Side-chain swaps in a minibinder against a DUF4412 protein

How do you cover a surface full of methionine, leucine and isoleucine while also satisfying the polar groups scattered among them? That was the problem posed by this site on a DUF4412 domain-containing protein from Bacteroidota, where strands, helices and loops all faced a 65-residue helical minibinder.

Target sequence: MKKFLAIAALIVSSTIISQAQVKEGTVTYTMDIQGLPAEAASMVGNMETKVYFKKDKSMSETSSGMGTTKVMTDNKGMLMTVDQMGQKYFLKSTTADLEKLQKGNAEPKIEYVNETKSIAGYDCKKAVITMHIKDEDVKTEVWYTDKIVSTVMGKTKESAMFKGLKGFPLEYEISQGPLKIKMTAKEVSTTAVPDSVFALSTEGFTELTQDDLKKMQGGGE

Starting binder: MSFEELLEKLAEEVKKDPDSLDKALQELVDYIKDNDPDSSFDDQNEFSFHIIFFLYGYFKYVARQ

Computed backbone of the complex, before any changes:
């Protein structure tokens, strides 16, 4: 009788330790794009990105007043769909294509800072990430938690700046030339993610090749 | 000229002449590349694709005004 009561007490104590890492779930970010004129900003409305993660898969859904963009990444590669203002396109890249794009890039330098902040109910720590791109060092601050783990973090092009980060980013800024995008997590869900979330359909979408996108970026001229 | 000022100017041009949309988009993309000292846009990250499609969608909206 006393031995069973001691076992029960140990079980109760272990429930406190079971505040384990989240390895599957959804992070919802608000996006604040700086540098837009008032008309464009009002047209976009509230922008939101949902990142679903499970095992080696990630689904990113970005929504605005203008439409939705989705990016699914797994061990085979990346599939992106754009559905904005009546434009329906998709882009595919294999893992090999993505590796060629990252070949020769220096890994981020990460400096951990002893600062804390609560974001979406998570205690976050601060890091300063330095990316060396061409002849420039670019520094950005990230707030991250070690309570959320994704095995695809830092393995996609859009998360490459977080490679080696000892946690999951919940607040950070992205620069694209003169545009700056502030990402802030507003919600983290630990609800199981159905596998169907990662089944991205291209029905009704027109394929763009990587060469087509290079032409849209002003390639060659 | 700032990116915000250029975008406003080109949006007005597209309102007046919807056939100028592709040229206006190319001019903005060129501005972004010219003002990208860390070359983050040229590294073909997924955010570059989002920005291009966002600007294109905005000009499509403006062209219908």
């Amino acid at each position: 009788m006393k031995k069973f009561l001691a076992i029960a007490a140990l079980i109760v104590s272990s429930t406190i330790i079971s505040q384990a890492q989240v390895k599957e779930g959804t992070v919802t970010y608000t996006m604040d794009i700086q540098g837009l004129p008032a008309e464009a900003a009002s047209m976009v409305g509230n922008m939101e990105t949902k990142v679903y993660f499970k095992k080696d898969k990630s689904m990113s859904e970005t929504s605005s007043g203008m439409g939705t963009t989705k990016v699914m990444t797994d061990n085979k590669g990346m599939l992106m769909t754009v559905d904005q203002m009546g434009q329906k396109y998709f882009l595919k890249s294999t893992t090999a294509d993505l590796e060629k794009l990252q070949k020769g890039n220096a890994e981020p330098k990460i400096e951990y800072v002893n600062e804390t902040k609560s974001i979406a109910g998570y205690d976050c720590k601060k890091a300063v990430i330095t990316m060396h791109i061409k002849d420039e060092d670019v520094k950005t601050e990230v707030w991250y938690t070690d309570k959320i783990v994704s095995t695809v973090m830092g393995k996609t092009k859009e998360s490459a700046m977080f490679k080696g980060l000892k946690g999951f980013p919940l607040e950070y800024e992205i620069s694209q030339g003169p545009l700056k995008i502030k990402m802030t997590a507003k919600e983290v869900s630990t609800t199981a993610v159905p596998d169907s979330v990662f089944a991205l359909s291209t029905e009704g979408f027109t394929e763009l090749t990587q060469d087509d996108l290079k032409k849209m970026q002003g390639g060659g001229e | 000229m700032s990116f915000e000022e250029l975008l406003e100017k080109l949006a007005e041009e597209v309102k007046k002449d919807p056939d100028s949309l592709d040229k206006a988009l190319q001019e903005l993309v060129d501005y972004i590349k010219d003002n990208d000292p860390d070359s983050s846009f040229d590294d073909q990250n997924e955010f570059s694709f989002h920005i291009i499609f966002f600007l294109y969608g905005y000009f499509k909206y403006v062209a219908r005004q």

All structures here were computed predictions, and the outcomes came from assessing their interfaces, with nothing measured. Each mutant was built on, and compared with, the best design so far, called the parent.

1. Scoring of F54I against the target placed it above the starting design in predicted binding. In the binder's third helix, Phe54 had lain against the target's Leu36, Val44 and Met66. Isoleucine kept all three and added Met47, so a compact, branched side chain perhaps fitted this greasy patch better than a flat ring. New hydrogen bonds also formed elsewhere, including one from binder Glu46 to target Thr62. This mutant became the parent.

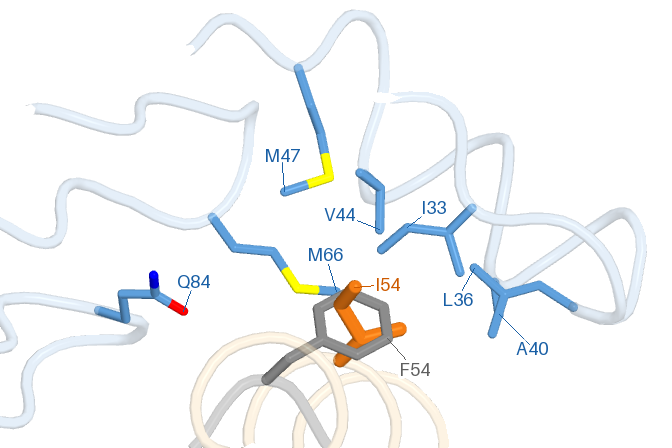
F54I with the target's Leu36, Val44, Met47 and Met66, showing the old side chain in gray, the new one in orange and target residues in blue. In every panel, a dashed line is a polar contact in that particular model; some don't hold up in repeat predictions, and the text doesn't count them.

2. For binding to the target, D42H was predicted to be detrimental. Asp42, in the binder's loop before the third helix, had only grazed the target's Gln217 and Gly220, and histidine grazed just Gln217. Such faint contacts did not explain the drop, though the lost negative charge may have mattered. The parent stayed.

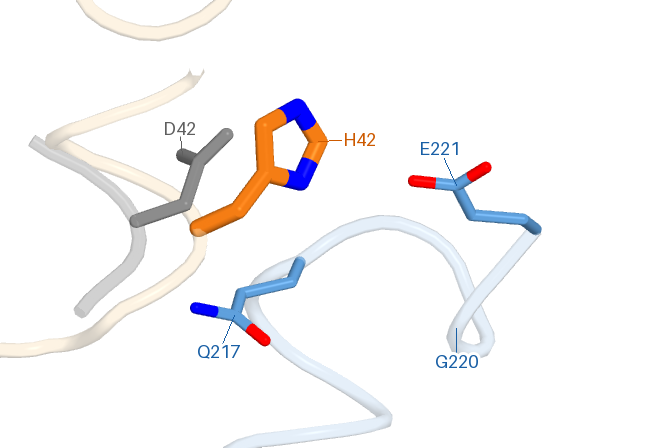
D42H beside the target's Gln217, Gly220 and Glu221.

3. When S40N was introduced, the models showed steady binding. Ser40, in the same binder loop, had made hydrogen bonds to the target's Gln176 and to the backbone of its Ser175. Asparagine kept only the latter, which suggested that the bond to Gln176 was dispensable here. The swap was not kept.

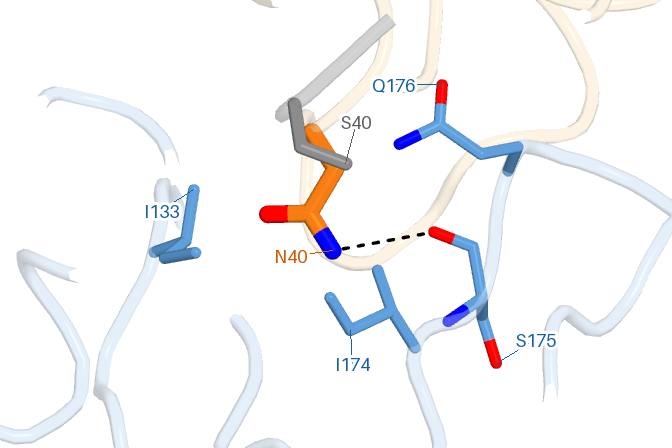
S40N next to the target's Ser175 and Gln176.

4. E8L came out above the parent in predicted binding. Glu8, in the binder's first helix, had no lasting contact with the target in the parent, whereas leucine settled against the target's Pro37. A proline ring offers a nonpolar face and no charge to pair with, so leucine was plausibly the more suitable neighbor. The swap was carried forward.

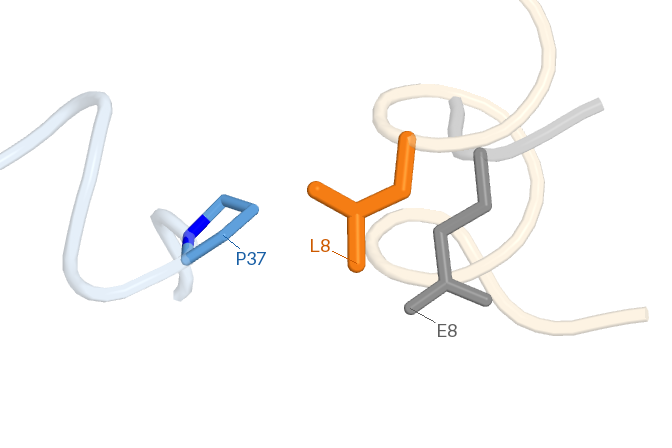
E8L with the target's Pro37.

5. Together, F41N, F47Y and Y58F were predicted to be highly detrimental to binding. In the binder's loop, Phe41 had rested on the target's Gln176, and asparagine made no steady contact. In the third helix, Phe47 had sat among the target's Met31, Glu158, Ile174, Gln176, Ile181 and Met183; tyrosine lost Met183. Binder Phe58 kept the packing of Tyr58 on the target's Glu39, Ala40 and Met43, but not its hydrogen bond to Glu39. Putting a hydroxyl into the largely nonpolar pocket at position 47 could have been costly, but no swap could be blamed individually. None was kept.

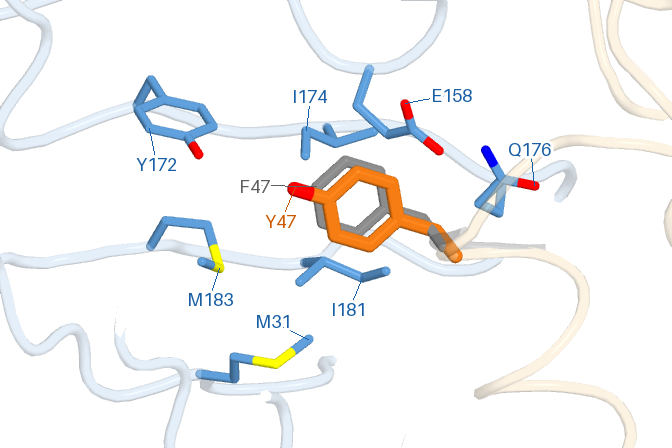
F47Y among the target's Met31, Glu158, Ile174, Gln176, Ile181 and Met183.

6. With Q26A in place, predicted binding held steady. Gln26, in the binder's second helix, had brushed the target's Gln217 and Gly218, and alanine brushed only Gly218. The amide apparently had little to contribute, and the parent was retained.

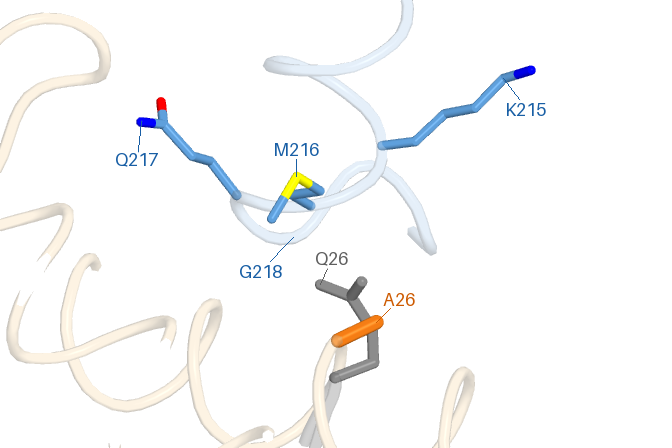
Q26A near the target's Gln217 and Gly218.

7. Scoring put the combination of D43N, F49I and Y58A far below the parent in predicted binding. At binder loop position 43, asparagine touched the target's Leu213 and Gln217 just as aspartate had. In the third helix, Phe49 had spanned the target's Met80, Leu208 and Leu213, while isoleucine reached only Met80. Binder Ala58 gave up the tyrosine's hydrogen bond to target Glu39 and scarcely reached Ala40 and Met43. Removing two rings probably left nonpolar surface uncovered, though their separate costs were unknown. All three swaps were dropped.

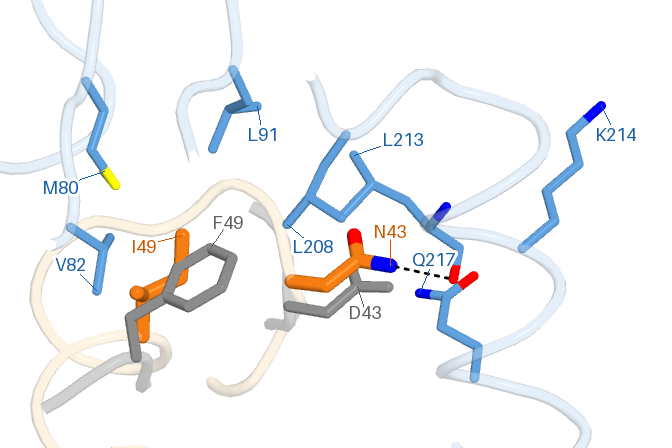
F49I and D43N with the target's Met80, Leu208, Leu213 and Gln217.

8. For binding, the pair L7I and D38A was predicted to be beneficial. Position 7, in the binder's first helix, lay on the target's Pro37 both before and after, and loop position 38 likewise stayed on the target's Val138. Elsewhere, binder Phe53 and Ile54 regained contact with target Tyr89 and Leu36, respectively, and binder Gln44 formed a hydrogen bond to target Ser93. The unchanged local contacts did not explain the gain or show which swap supplied it. Both went into the new parent.

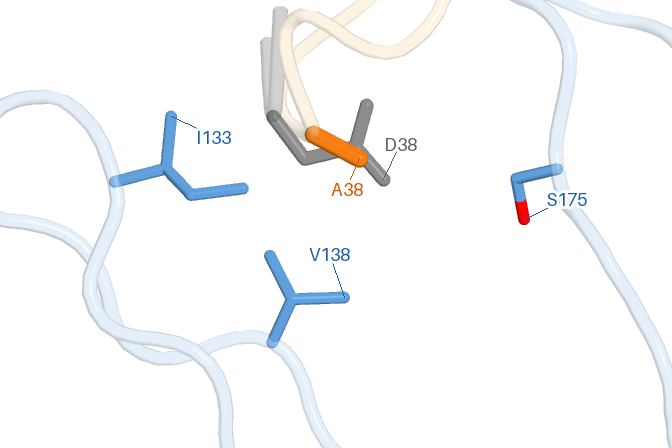
D38A beside the target's Ile133, Val138 and Ser175.

9. Introducing N35V and Q44L gave much looser predicted binding. At the end of the binder's second helix, valine leaned on the target's Pro178, which Asn35 had hardly touched. In the loop, Gln44 had packed against the target's Leu91 and Leu101 and hydrogen-bonded to its Ser93 and Gln210. Leucine lost all of these, making only a backbone hydrogen bond to target Lys157, and binder Ser40 lost its bonds to target Ser175 and Gln176. The loop seemed to have shifted, perhaps for want of the glutamine, but that swap was not tested alone. The parent stayed.

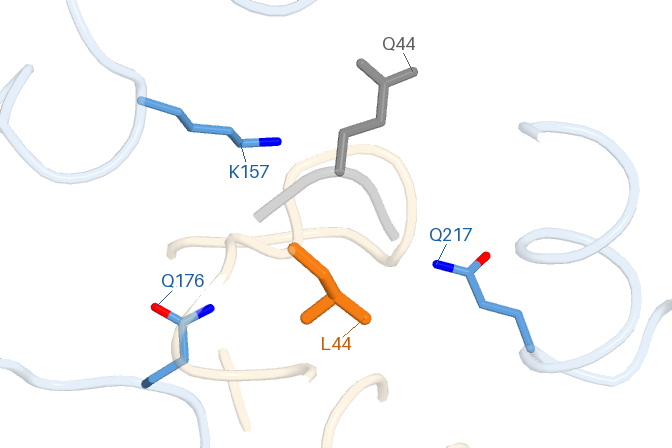
Q44L with the target's Lys157, Gln176 and Gln217, the old binder being overlaid on the new pose.

10. F3H landed far below the parent in predicted binding. Phe3, early in the binder's first helix, had covered the target's Pro178 and Leu179, and histidine kept only Pro178. Binder Tyr31 and Asp36 also lost their hold on that same target loop. The smaller, more polar ring was probably a poor cover for leucine, and the disturbance appeared to spread. Phe3 was retained.

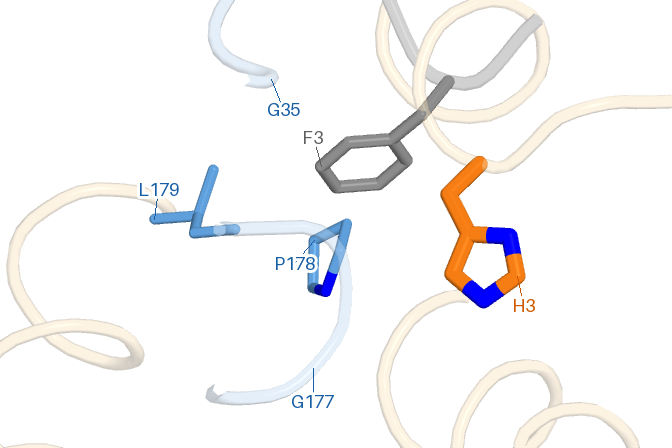
F3H against the target's Gly177, Pro178 and Leu179.

11. As far as modelled binding went, H50Q was neutral. His50, in the binder's third helix, had contacted the target's Met31, Thr62 and Thr69. Glutamine still touched the first two and made hydrogen bonds to target Thr69 and Gln84. An amide suited these polar surroundings, but the bonds brought no net gain, possibly because they only replaced bonds to water. The swap was left out.

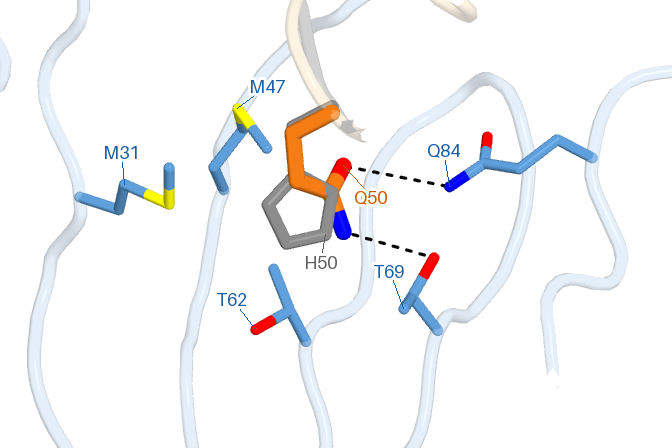
H50Q among the target's Met31, Thr62, Thr69 and Gln84.

12. When Q26A, Y56R and Y58F went in together, the prediction was tighter binding. Binder Gln26 had no steady contact in this parent, but Ala26 sat against the target's Gly218 and made a backbone-to-backbone hydrogen bond with its Gln217. Neighboring binder Leu25 also packed against both. In the third helix, Arg56 gave up the tyrosine's contact with target Gln87 and only skimmed Lys215 and Met216. Binder Phe58 again kept its packing on the target's Glu39, Ala40 and Met43 without the hydrogen bond. A closer approach to the target's C-terminal stretch may have helped, but Q26A alone had been neutral on an earlier parent, so the credit belonged to the set. The result also made Y58F a less likely culprit in mutant 5. All three swaps were carried forward.

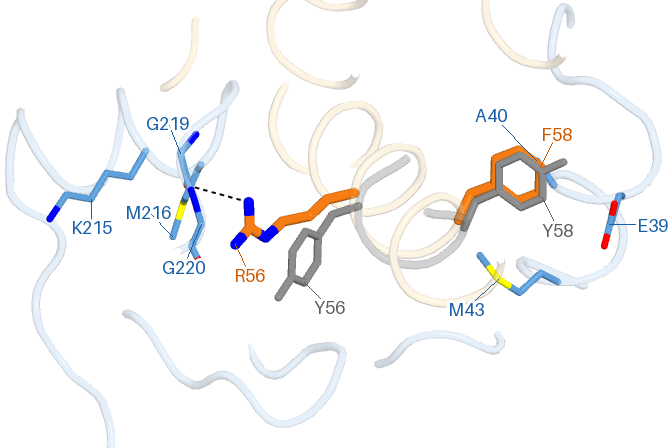
Y58F and Y56R with the target's Glu39, Ala40, Met43, Lys215 and Met216.

13. Scoring left E4K level with the parent in predicted binding. In the binder's first helix, Glu4 had lain along the target's Leu36 and Pro37, and lysine did the same while adding Gly35. Since reversing the charge made little difference, the contact probably relied on the side chain's hydrocarbon stem. Glu4 stayed.

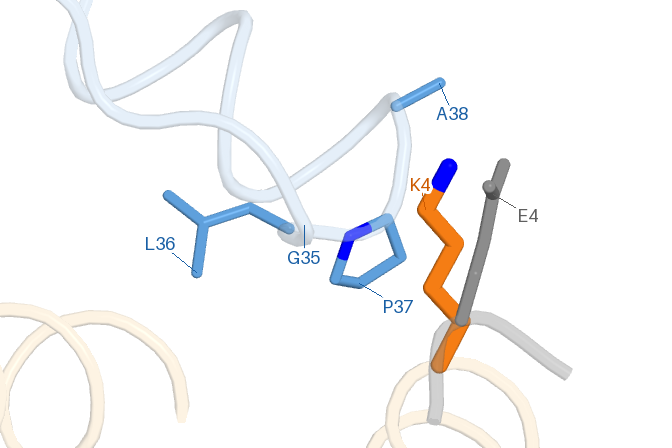
E4K alongside the target's Gly35, Leu36 and Pro37.

14. A38E was predicted to be neutral for binding. In the binder's loop, glutamate kept the alanine's contact with target Val138 and added a hydrogen bond to target Ser175. An acid was evidently tolerated here, which argued against charge removal as the reason for the gain in mutant 8. The swap was not adopted.

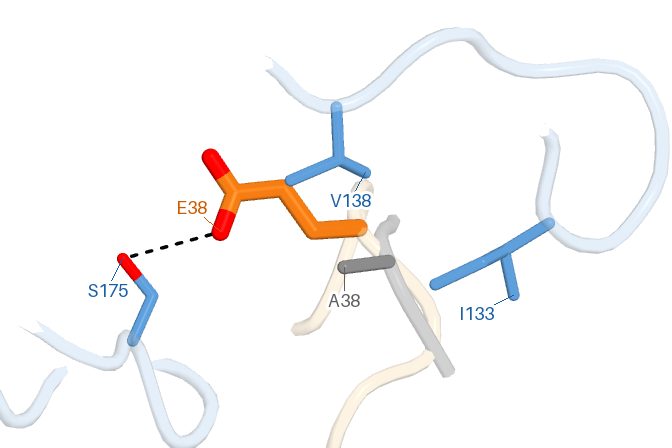
A38E near the target's Ile133, Val138 and Ser175.

15. On introducing H50T, we saw steady binding in the models. Threonine lost the packing of binder His50 on the target's Met31, Thr62 and Thr69, and only grazed Met47 and the two threonines. Elsewhere, binder Arg56 gained a hydrogen bond to target Gln87. Taken with H50Q, this suggested that position 50 was a forgiving one. The parent was unchanged.

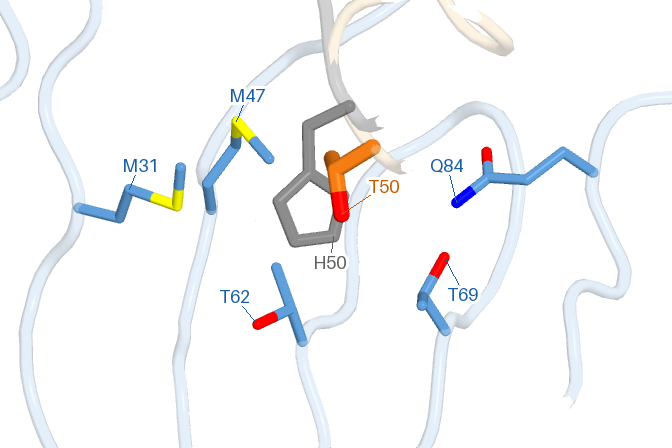
H50T with the target's Met31, Met47, Thr62 and Thr69.

The best design overall was mutant 12, carrying L7I, E8L, Q26A, D38A, F54I, Y56R and Y58F. Its predicted binding was far better than that of the start, and its interface was modelled with confidence.

Final binder: MSFEELILKLAEEVKKDPDSLDKALAELVDYIKDNDPASSFDDQNEFSFHIIFILRGFFKYVARQ

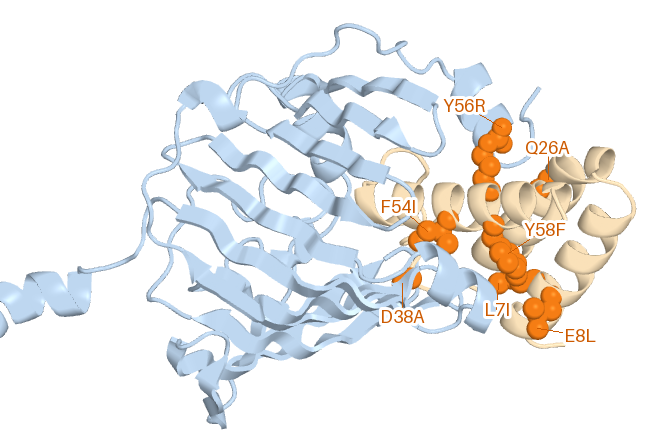
The final complex, with the target in pale blue, the binder in pale orange and the side chains that differ from the start as orange spheres.

So what did this target want? The predictions favored nonpolar cover from the binder's first and third helices. Single swaps supported Phe3 over the target's Pro178 and Leu179, Leu8 on its Pro37, and Ile54 among its Leu36, Val44 and Met66. The evidence was less direct for binder Phe47 in the pocket lined by target Met31, Ile174, Ile181 and Met183, Phe49 across target Met80, Leu208 and Leu213, and an aromatic ring at position 58 over target Ala40 and Met43, because these changed only in combinations. In the binder's loop, the models favored keeping Asp42 and, more tentatively, Gln44. Binder positions 4, 38, 40 and 50 tolerated the alternatives tried, and extra hydrogen bonds at 38 and 50 earned nothing. The main things to avoid, by these predictions, were making the aromatic anchors more polar, shrinking them so that they lost reach, and pulling the binder's loop off the target's Ser175 and Gln176.